# Side-chain swaps in a minibinder against a Parasutterella antidote protein

A phenylalanine lies among the helical residues that form the binding site on the target, a putative addiction module antidote protein from Parasutterella. The site combines aliphatic side chains and methionines with several polar and charged groups.

The target sequence, which may be one domain of the protein, is: MDVDDFIRDDKSAAVFLNEMIRLDSGDGSMVRLAIGNIIKCHNVSEIAKTACVSRASLYSAFNKDGNPSFDMVQKVLAAMGLGIQFVPLENR

The starting design, an 88-residue minibinder, is: SFFERIKELMRAALRAFLRFGLGENVEENMQRLRELAKEFGLSEEKVIEIAEKYLKKFKKARKNGDLEKMVDAMFDFFVAMAKLYLSN

The two are predicted to dock like this:
Amino acid sequence: MDVDDFIRDDKSAAVFLNEMIRLDSGDGSMVRLAIGNIIKCHNVSEIAKTACVSRASLYSAFNKDGNPSFDMVQKVLAAMGLGIQFVPLENR
Amino acid sequence: SFFERIKELMRAALRAFLRFGLGENVEENMQRLRELAKEFGLSEEKVIEIAEKYLKKFKKARKNGDLEKMVDAMFDFFVAMAKLYLSN
Repeated sequence: MDVDDFIRDDKSAAVFLNEMIRLDSGDGSMVRLAIGNIIKCHNVSEIAKTACVSRASLYSAFNKDGNPSFDMVQKVLAAMGLGIQFVPLENR
Repeated sequence: SFFERIKELMRAALRAFLRFGLGENVEENMQRLRELAKEFGLSEEKVIEIAEKYLKKFKKARKNGDLEKMVDAMFDFFVAMAKLYLSN
């Protein structure tokens, strides 16, 4: 695996995203911004096409003021080779 | 395996970086980064240089309340550490 492949690798993105969700205050802000950083390392036009949104919508959804729908988040993650898994919260 | 090793490094380095950025026990977290460098065969000097560079950006962003730039600094640190490991 070369450096470029590692940076775009879905397993590497998952490590980063999982650390961001553990530190998120619970409002999704850190995870949303982290997805934004990972998008920039991919072909933004291809992600937007796959998620059926404009490039502008993709950018605005994953910045500090974004509020993307769950469907959009899931489609964007899938376009980057990422899935969603549910885990119990510890102090419930 | 090689993939499990690099994931261990990246997770541990990011957690040590965040403890630095949040102002917790600076000396302890510095030592953890040095230990990670030794464990994974990386230059201690280069690991610390990378950490200090992005920690400075992280702390500036945190002081300004700029969550987006804080996450940017964490991601850039993550990328820089990965590049160091793969070029080693």

That phenylalanine, target F16, meets binder L14 from helix 1 and binder F75 and F78 from helix 4. All structures here are computed, and the effects on binding are predictions drawn from those models rather than measurements. Each mutant is compared with the working design, the best sequence up to that point.

## V to S at position 71

Swapping V to S at position 71 is predicted to be helpful. The valine, in binder helix 4, rests against target M30, L33 and A34. Serine keeps only the L33 contact but adds a hydrogen bond to target N37, which suggests that a small polar group suits this spot better than a branched hydrocarbon. Contacts also shift elsewhere, with binder F58 and M70 reaching target L23. This mutant becomes the working design.

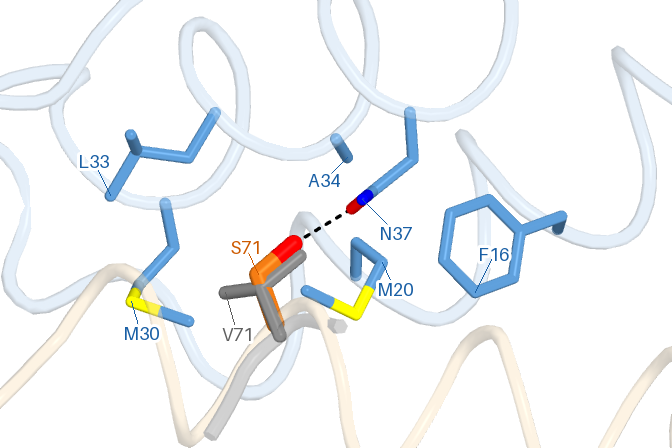
V to S at position 71, with the old side chain in gray, the new one in orange and target residues, including M30, L33, A34 and N37, in blue. Each close-up shows one of several predicted models, with close polar atoms joined by dashes; the text goes by what most predictions agree on, which may be fewer bonds.

## I to G at position 6 and K to L at position 59

Together, I to G at position 6 and K to L at position 59 are predicted to be harmless. In helix 1, glycine gives up most of the isoleucine's contact with target F6, while binder K7 moves against that ring and may compensate. Position 59, in helix 3, has no lasting contact with the target as either residue. Neither swap is kept from this mutant.

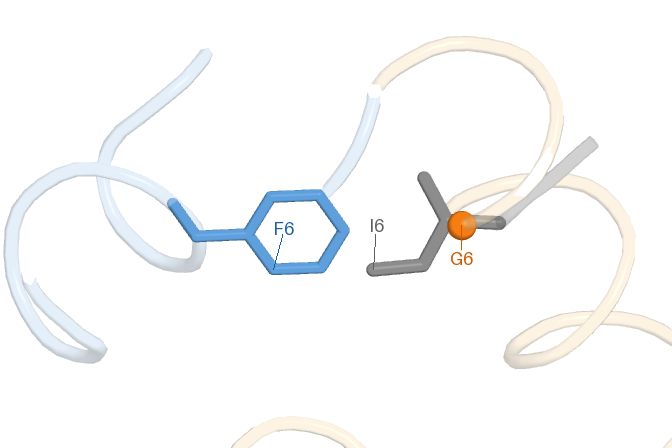
I to G at position 6, beside target F6.

## M to K at position 74 and F to N at position 78

The mutant combining M to K at position 74 with F to N at position 78 is expected to reduce affinity sharply. In the working design, binder M74 touches target M20, and binder F78 lies among target F6, I7, S12 and F16. The mutant cannot be placed reliably on the target, so its contacts are unknown. A charge and a polar amide are probably costly to bury on this hydrophobic surface, but their effects cannot be separated. Both swaps are dropped.

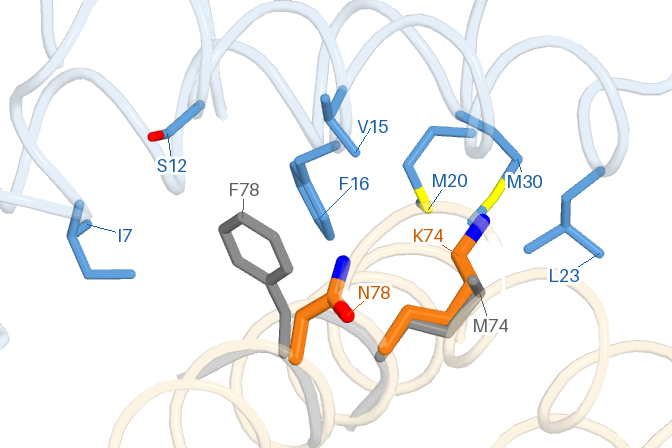
M to K at position 74 and F to N at position 78, overlaid on the earlier design's pose near target I7, S12, F16 and M20.

## K to S at position 7

Changing K to S at position 7 leaves predicted affinity about the same. The lysine extends from helix 1 along target K11 and V15, whereas serine only grazes V15. New contacts nearby, from binder F2 to target M1 and binder F3 to target D9, may offset the loss, or the lysine may contribute little. The working design is unchanged.

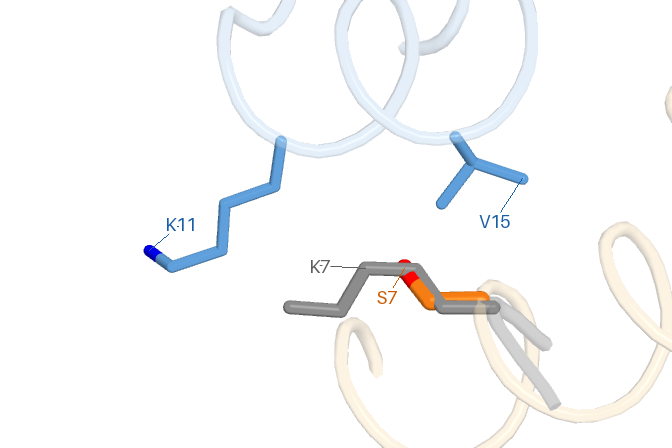
K to S at position 7, with target K11 and V15.

## F to I at position 78

On its own, F to I at position 78 is predicted to be very harmful. The aromatic ring spans target F6, I7, S12 and F16, but isoleucine reaches only F16, and binder F75 also loses touch with target I38. Hydrophobic character alone appears insufficient here, and the broad, flat ring is probably needed to fill the space. Binder F78 stays.

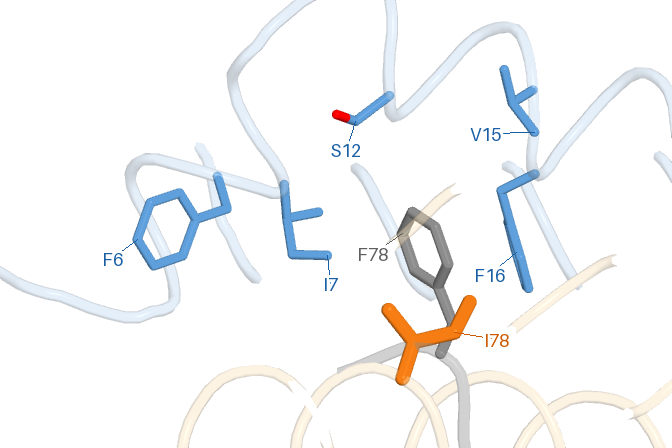
F to I at position 78, among target F6, I7, S12, V15 and F16.

## S to L at position 71

With S to L at position 71, affinity is expected to fall steeply. Leucine contacts target M20, M30, L33 and A34, a wider hydrophobic surface than serine covers, but it cannot hydrogen-bond to target N37. Binder L22 and F58 also come away from target L23. The missing bond and a bulk that disturbs neighboring packing are both plausible causes, and the serine is retained.

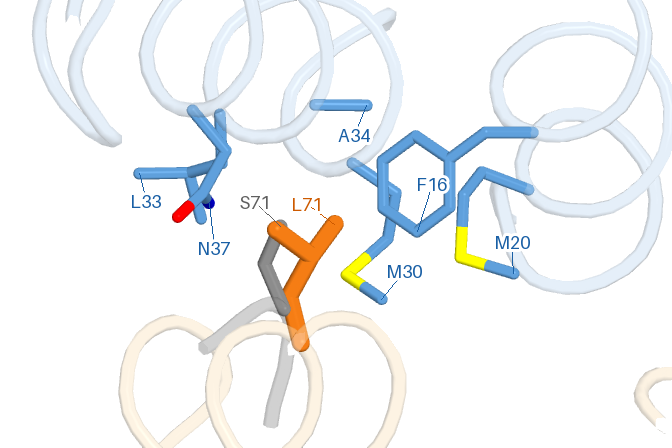
S to L at position 71, with target M20, M30, L33, A34 and N37.

## L to E at position 67

The swap of L to E at position 67 is predicted to be harmless. Glutamate preserves the leucine's contact from helix 4 to target M30 and adds a hydrogen bond to target S29. The position seems exposed enough to accept a charge, and an exposed hydrogen bond often yields little because water competes for it. The swap is not carried forward.

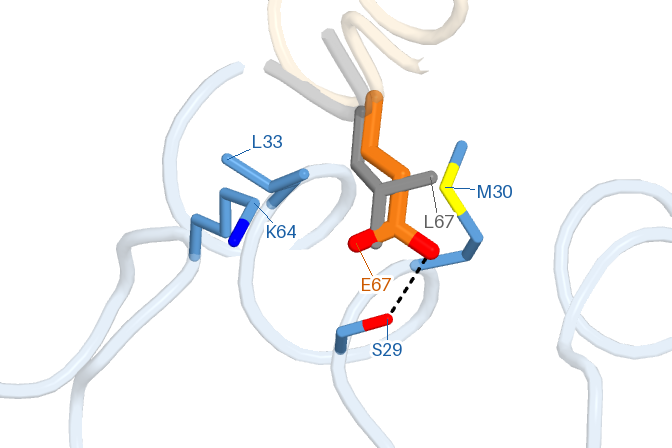
L to E at position 67, near target S29, M30, L33 and K64.

## E to D at position 68

Shortening E to D at position 68 has no clear effect on expected affinity. The glutamate, in helix 4, lies against target L33 and K64, and aspartate, with the same charge and one less methylene, scarcely reaches either. These contacts appear to carry little weight. The working design keeps E68.

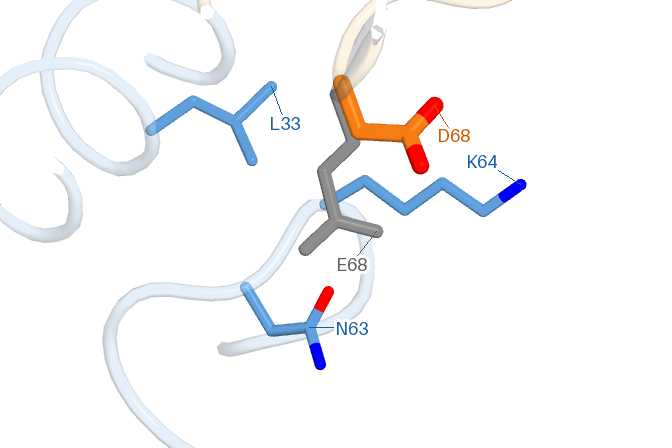
E to D at position 68, with target L33, N63 and K64.

## K to L at position 7

A swap of K to L at position 7 is expected to enhance affinity. Where lysine runs along target K11 and V15, leucine settles against target F6, K11 and S12. Binder F3 also gains contacts with target F6, D9 and K11. Serine removes the same positive charge without benefit, so added hydrophobic packing is a likelier explanation than relief of repulsion from target K11. L7 joins S71 in the working design.

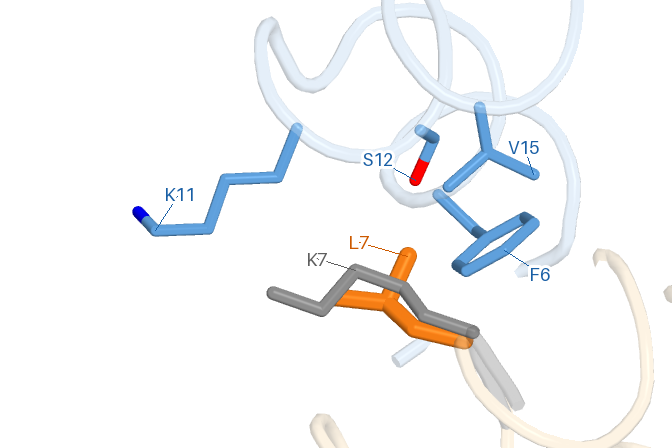
K to L at position 7, with target F6, K11, S12 and V15.

## R to D at position 15

Reversing the charge with R to D at position 15 is predicted to be harmless. The arginine, in helix 1, forms a salt bridge with target E19 while sitting near the positive target R22. Aspartate mirrors this arrangement, pairing with R22 and approaching the negative E19. Each residue thus meets both attraction and repulsion, which may explain the tie. Binder R15 remains.

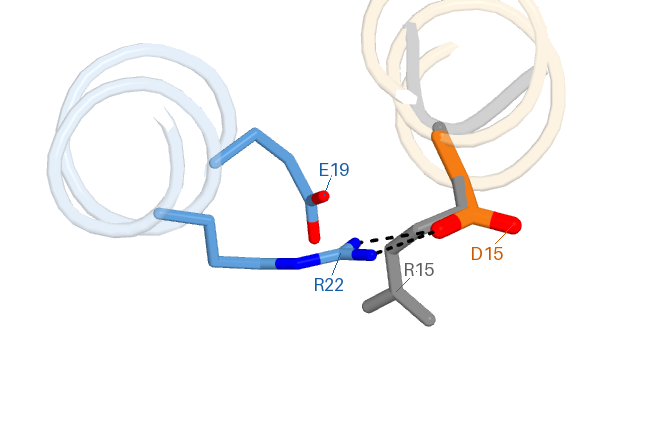
R to D at position 15, beside target E19 and R22.

## E to D at position 68

Tested again in the current working design, E to D at position 68 is predicted to be neutral. This time aspartate maintains the glutamate's contacts with target L33 and K64. The outcome is the same whether those contacts persist or fade, which supports a minor role for them. The swap is set aside.

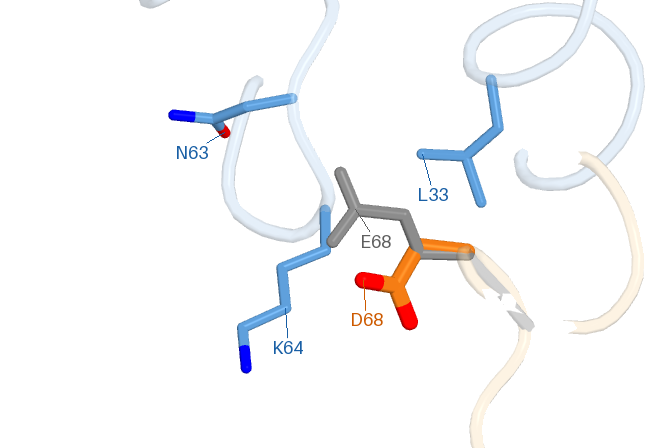
E to D at position 68, near target L33, N63 and K64.

## F to I at position 75

The mutant with F to I at position 75 is expected to bind about as well as the working design. The phenylalanine, in helix 4, touches target I7, F16, N37, I38 and C41, and isoleucine retains only F16 and N37. Binder F78 picks up target V15, but the contacts do not readily explain why so much lost packing is tolerated. The working design keeps F75.

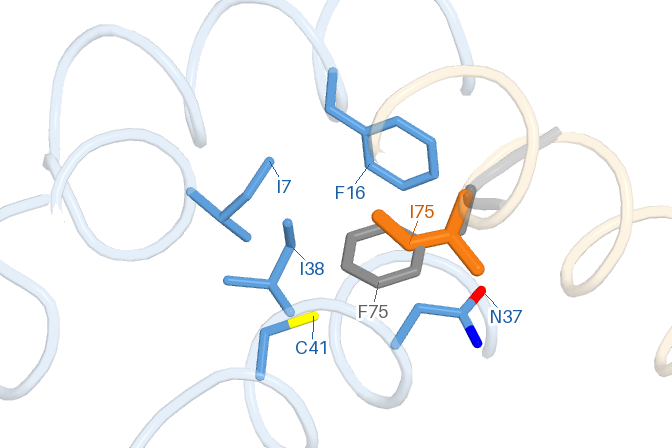
F to I at position 75, among target I7, F16, N37, I38 and C41.

## E to N at position 68 and L to E at position 86

Pairing E to N at position 68 with L to E at position 86 is predicted to be harmful. Binder N68 only brushes target L33, N63 and K64. Near the end of helix 4, binder L86 contacts target V3. Its replacement touches target M1, D2 and V3 and hydrogen-bonds to the V3 backbone, but brings a negative charge close to D2. That repulsion could be responsible, as could the loss of an acidic group near target K64. Neither swap is tested alone, and neither is kept.

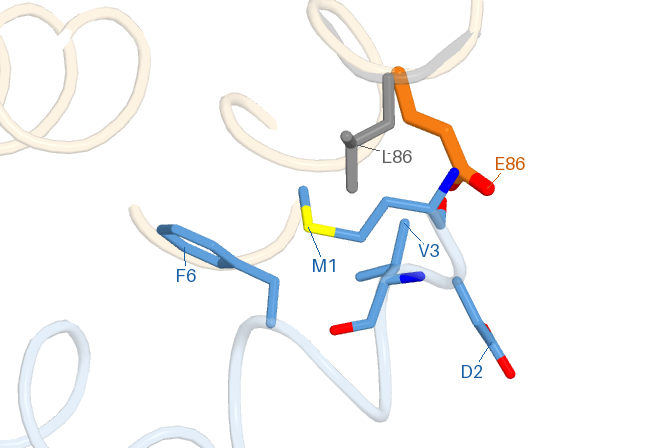
L to E at position 86, with target M1, D2, V3 and F6.

## I to G at position 6 and M to A at position 74

In combination, I to G at position 6 and M to A at position 74 are expected to enhance affinity. Glycine again leaves little contact with target F6, while alanine still touches target M20, as methionine does. Binder L18 trades target R22 for target E19 and M20, so the smaller side chains may let the helices seat differently. The earlier neutral mutant containing G6 hints that A74 matters more, but it differs at other positions too, and the credit stays with the pair. Both swaps enter the working design.

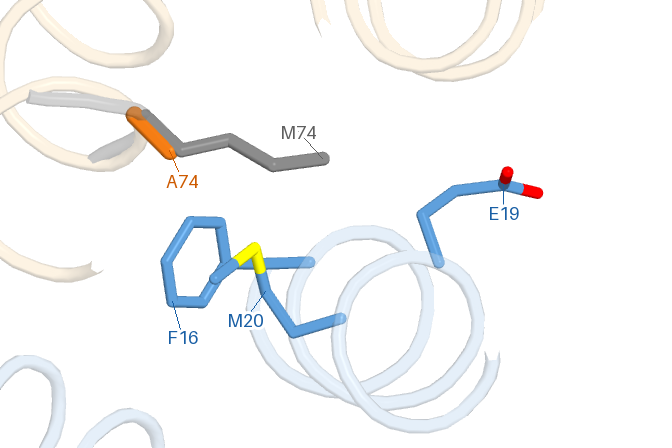
M to A at position 74, with target F16, E19 and M20.

## S to Y at position 71

For S to Y at position 71, the prediction is a large loss of affinity. Tyrosine lies against target M20, M30 and L33, but its hydroxyl does not reproduce the serine's hydrogen bond to target N37. Binder M70 also loses target M30. A hydroxyl apparently needs to sit close to the backbone to serve here, and the swap is rejected.

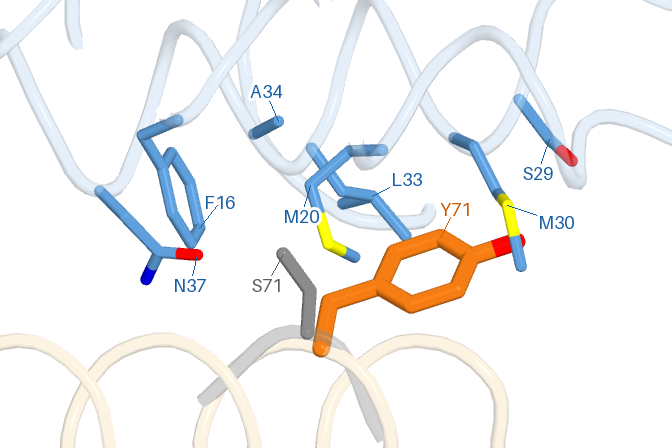
S to Y at position 71, near target M20, M30, L33 and N37.

## L to W at position 18 and S to W at position 71

Introducing L to W at position 18 along with S to W at position 71 is predicted to be strongly harmful. In helix 1, binder W18 hydrogen-bonds to target E19 and touches target R22 and L23, giving up the leucine's contact with target M20. Binder W71 spreads over target F16, M20, A34, N37 and I38 without the hydrogen bond to N37. The result matches those for other large residues at position 71, although W18 may share the blame. Neither swap is retained.

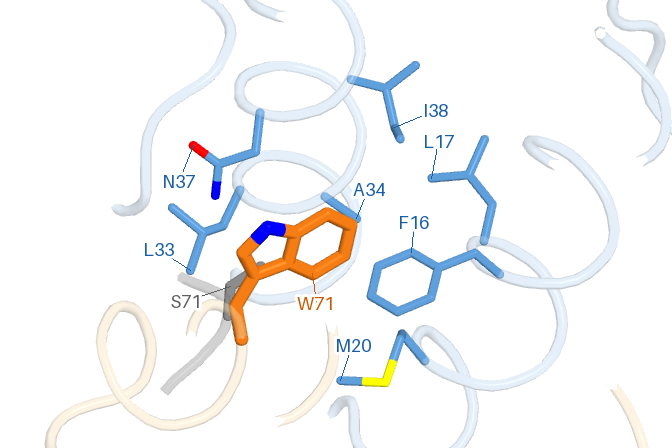
S to W at position 71, among target F16, M20, A34, N37 and I38.

## The final design

The best design of the series carries I to G at position 6, K to L at position 7, V to S at position 71 and M to A at position 74. It is expected to bind far better than the starting design, and its interface is modelled with confidence.

Its sequence is: SFFERGLELMRAALRAFLRFGLGENVEENMQRLRELAKEFGLSEEKVIEIAEKYLKKFKKARKNGDLEKMSDAAFDFFVAMAKLYLSN

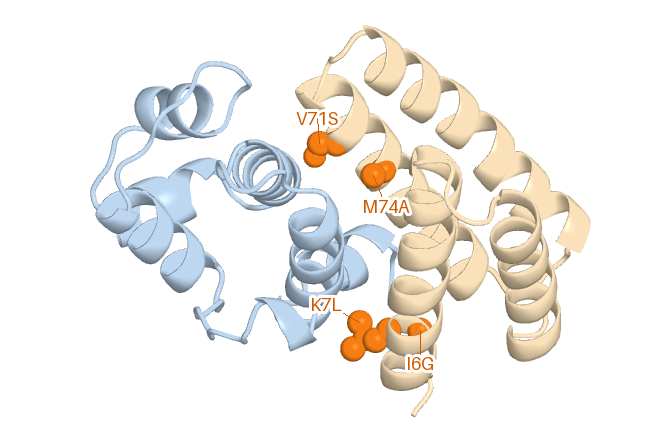
The whole final complex, with the target in pale blue, the binder in pale orange and the side chains that differ from the start as orange spheres.

## What this target wants from a binder

The predictions favor a mostly hydrophobic face built from binder helices 1 and 4, with the clearest preferences at positions 78 and 71. Position 78 does best with phenylalanine against target I7, V15 and F16. Position 71 does best with serine, which is small and hydrogen-bonds to target N37. Leucine is favored at binder position 7, beside target K11 and S12, and glycine at position 6 and alanine at position 74 are favored as a pair.

Binder positions 15, 67, 68 and 75 are more forgiving, accepting aspartate, glutamate, aspartate and isoleucine respectively with little predicted change. The models disfavor bulky residues at position 71, even when they touch more of the target, and loss of the ring at position 78. They also argue against two combinations in the binder: K74 with N78 on the hydrophobic face, and N68 with E86, which places an acid beside target D2.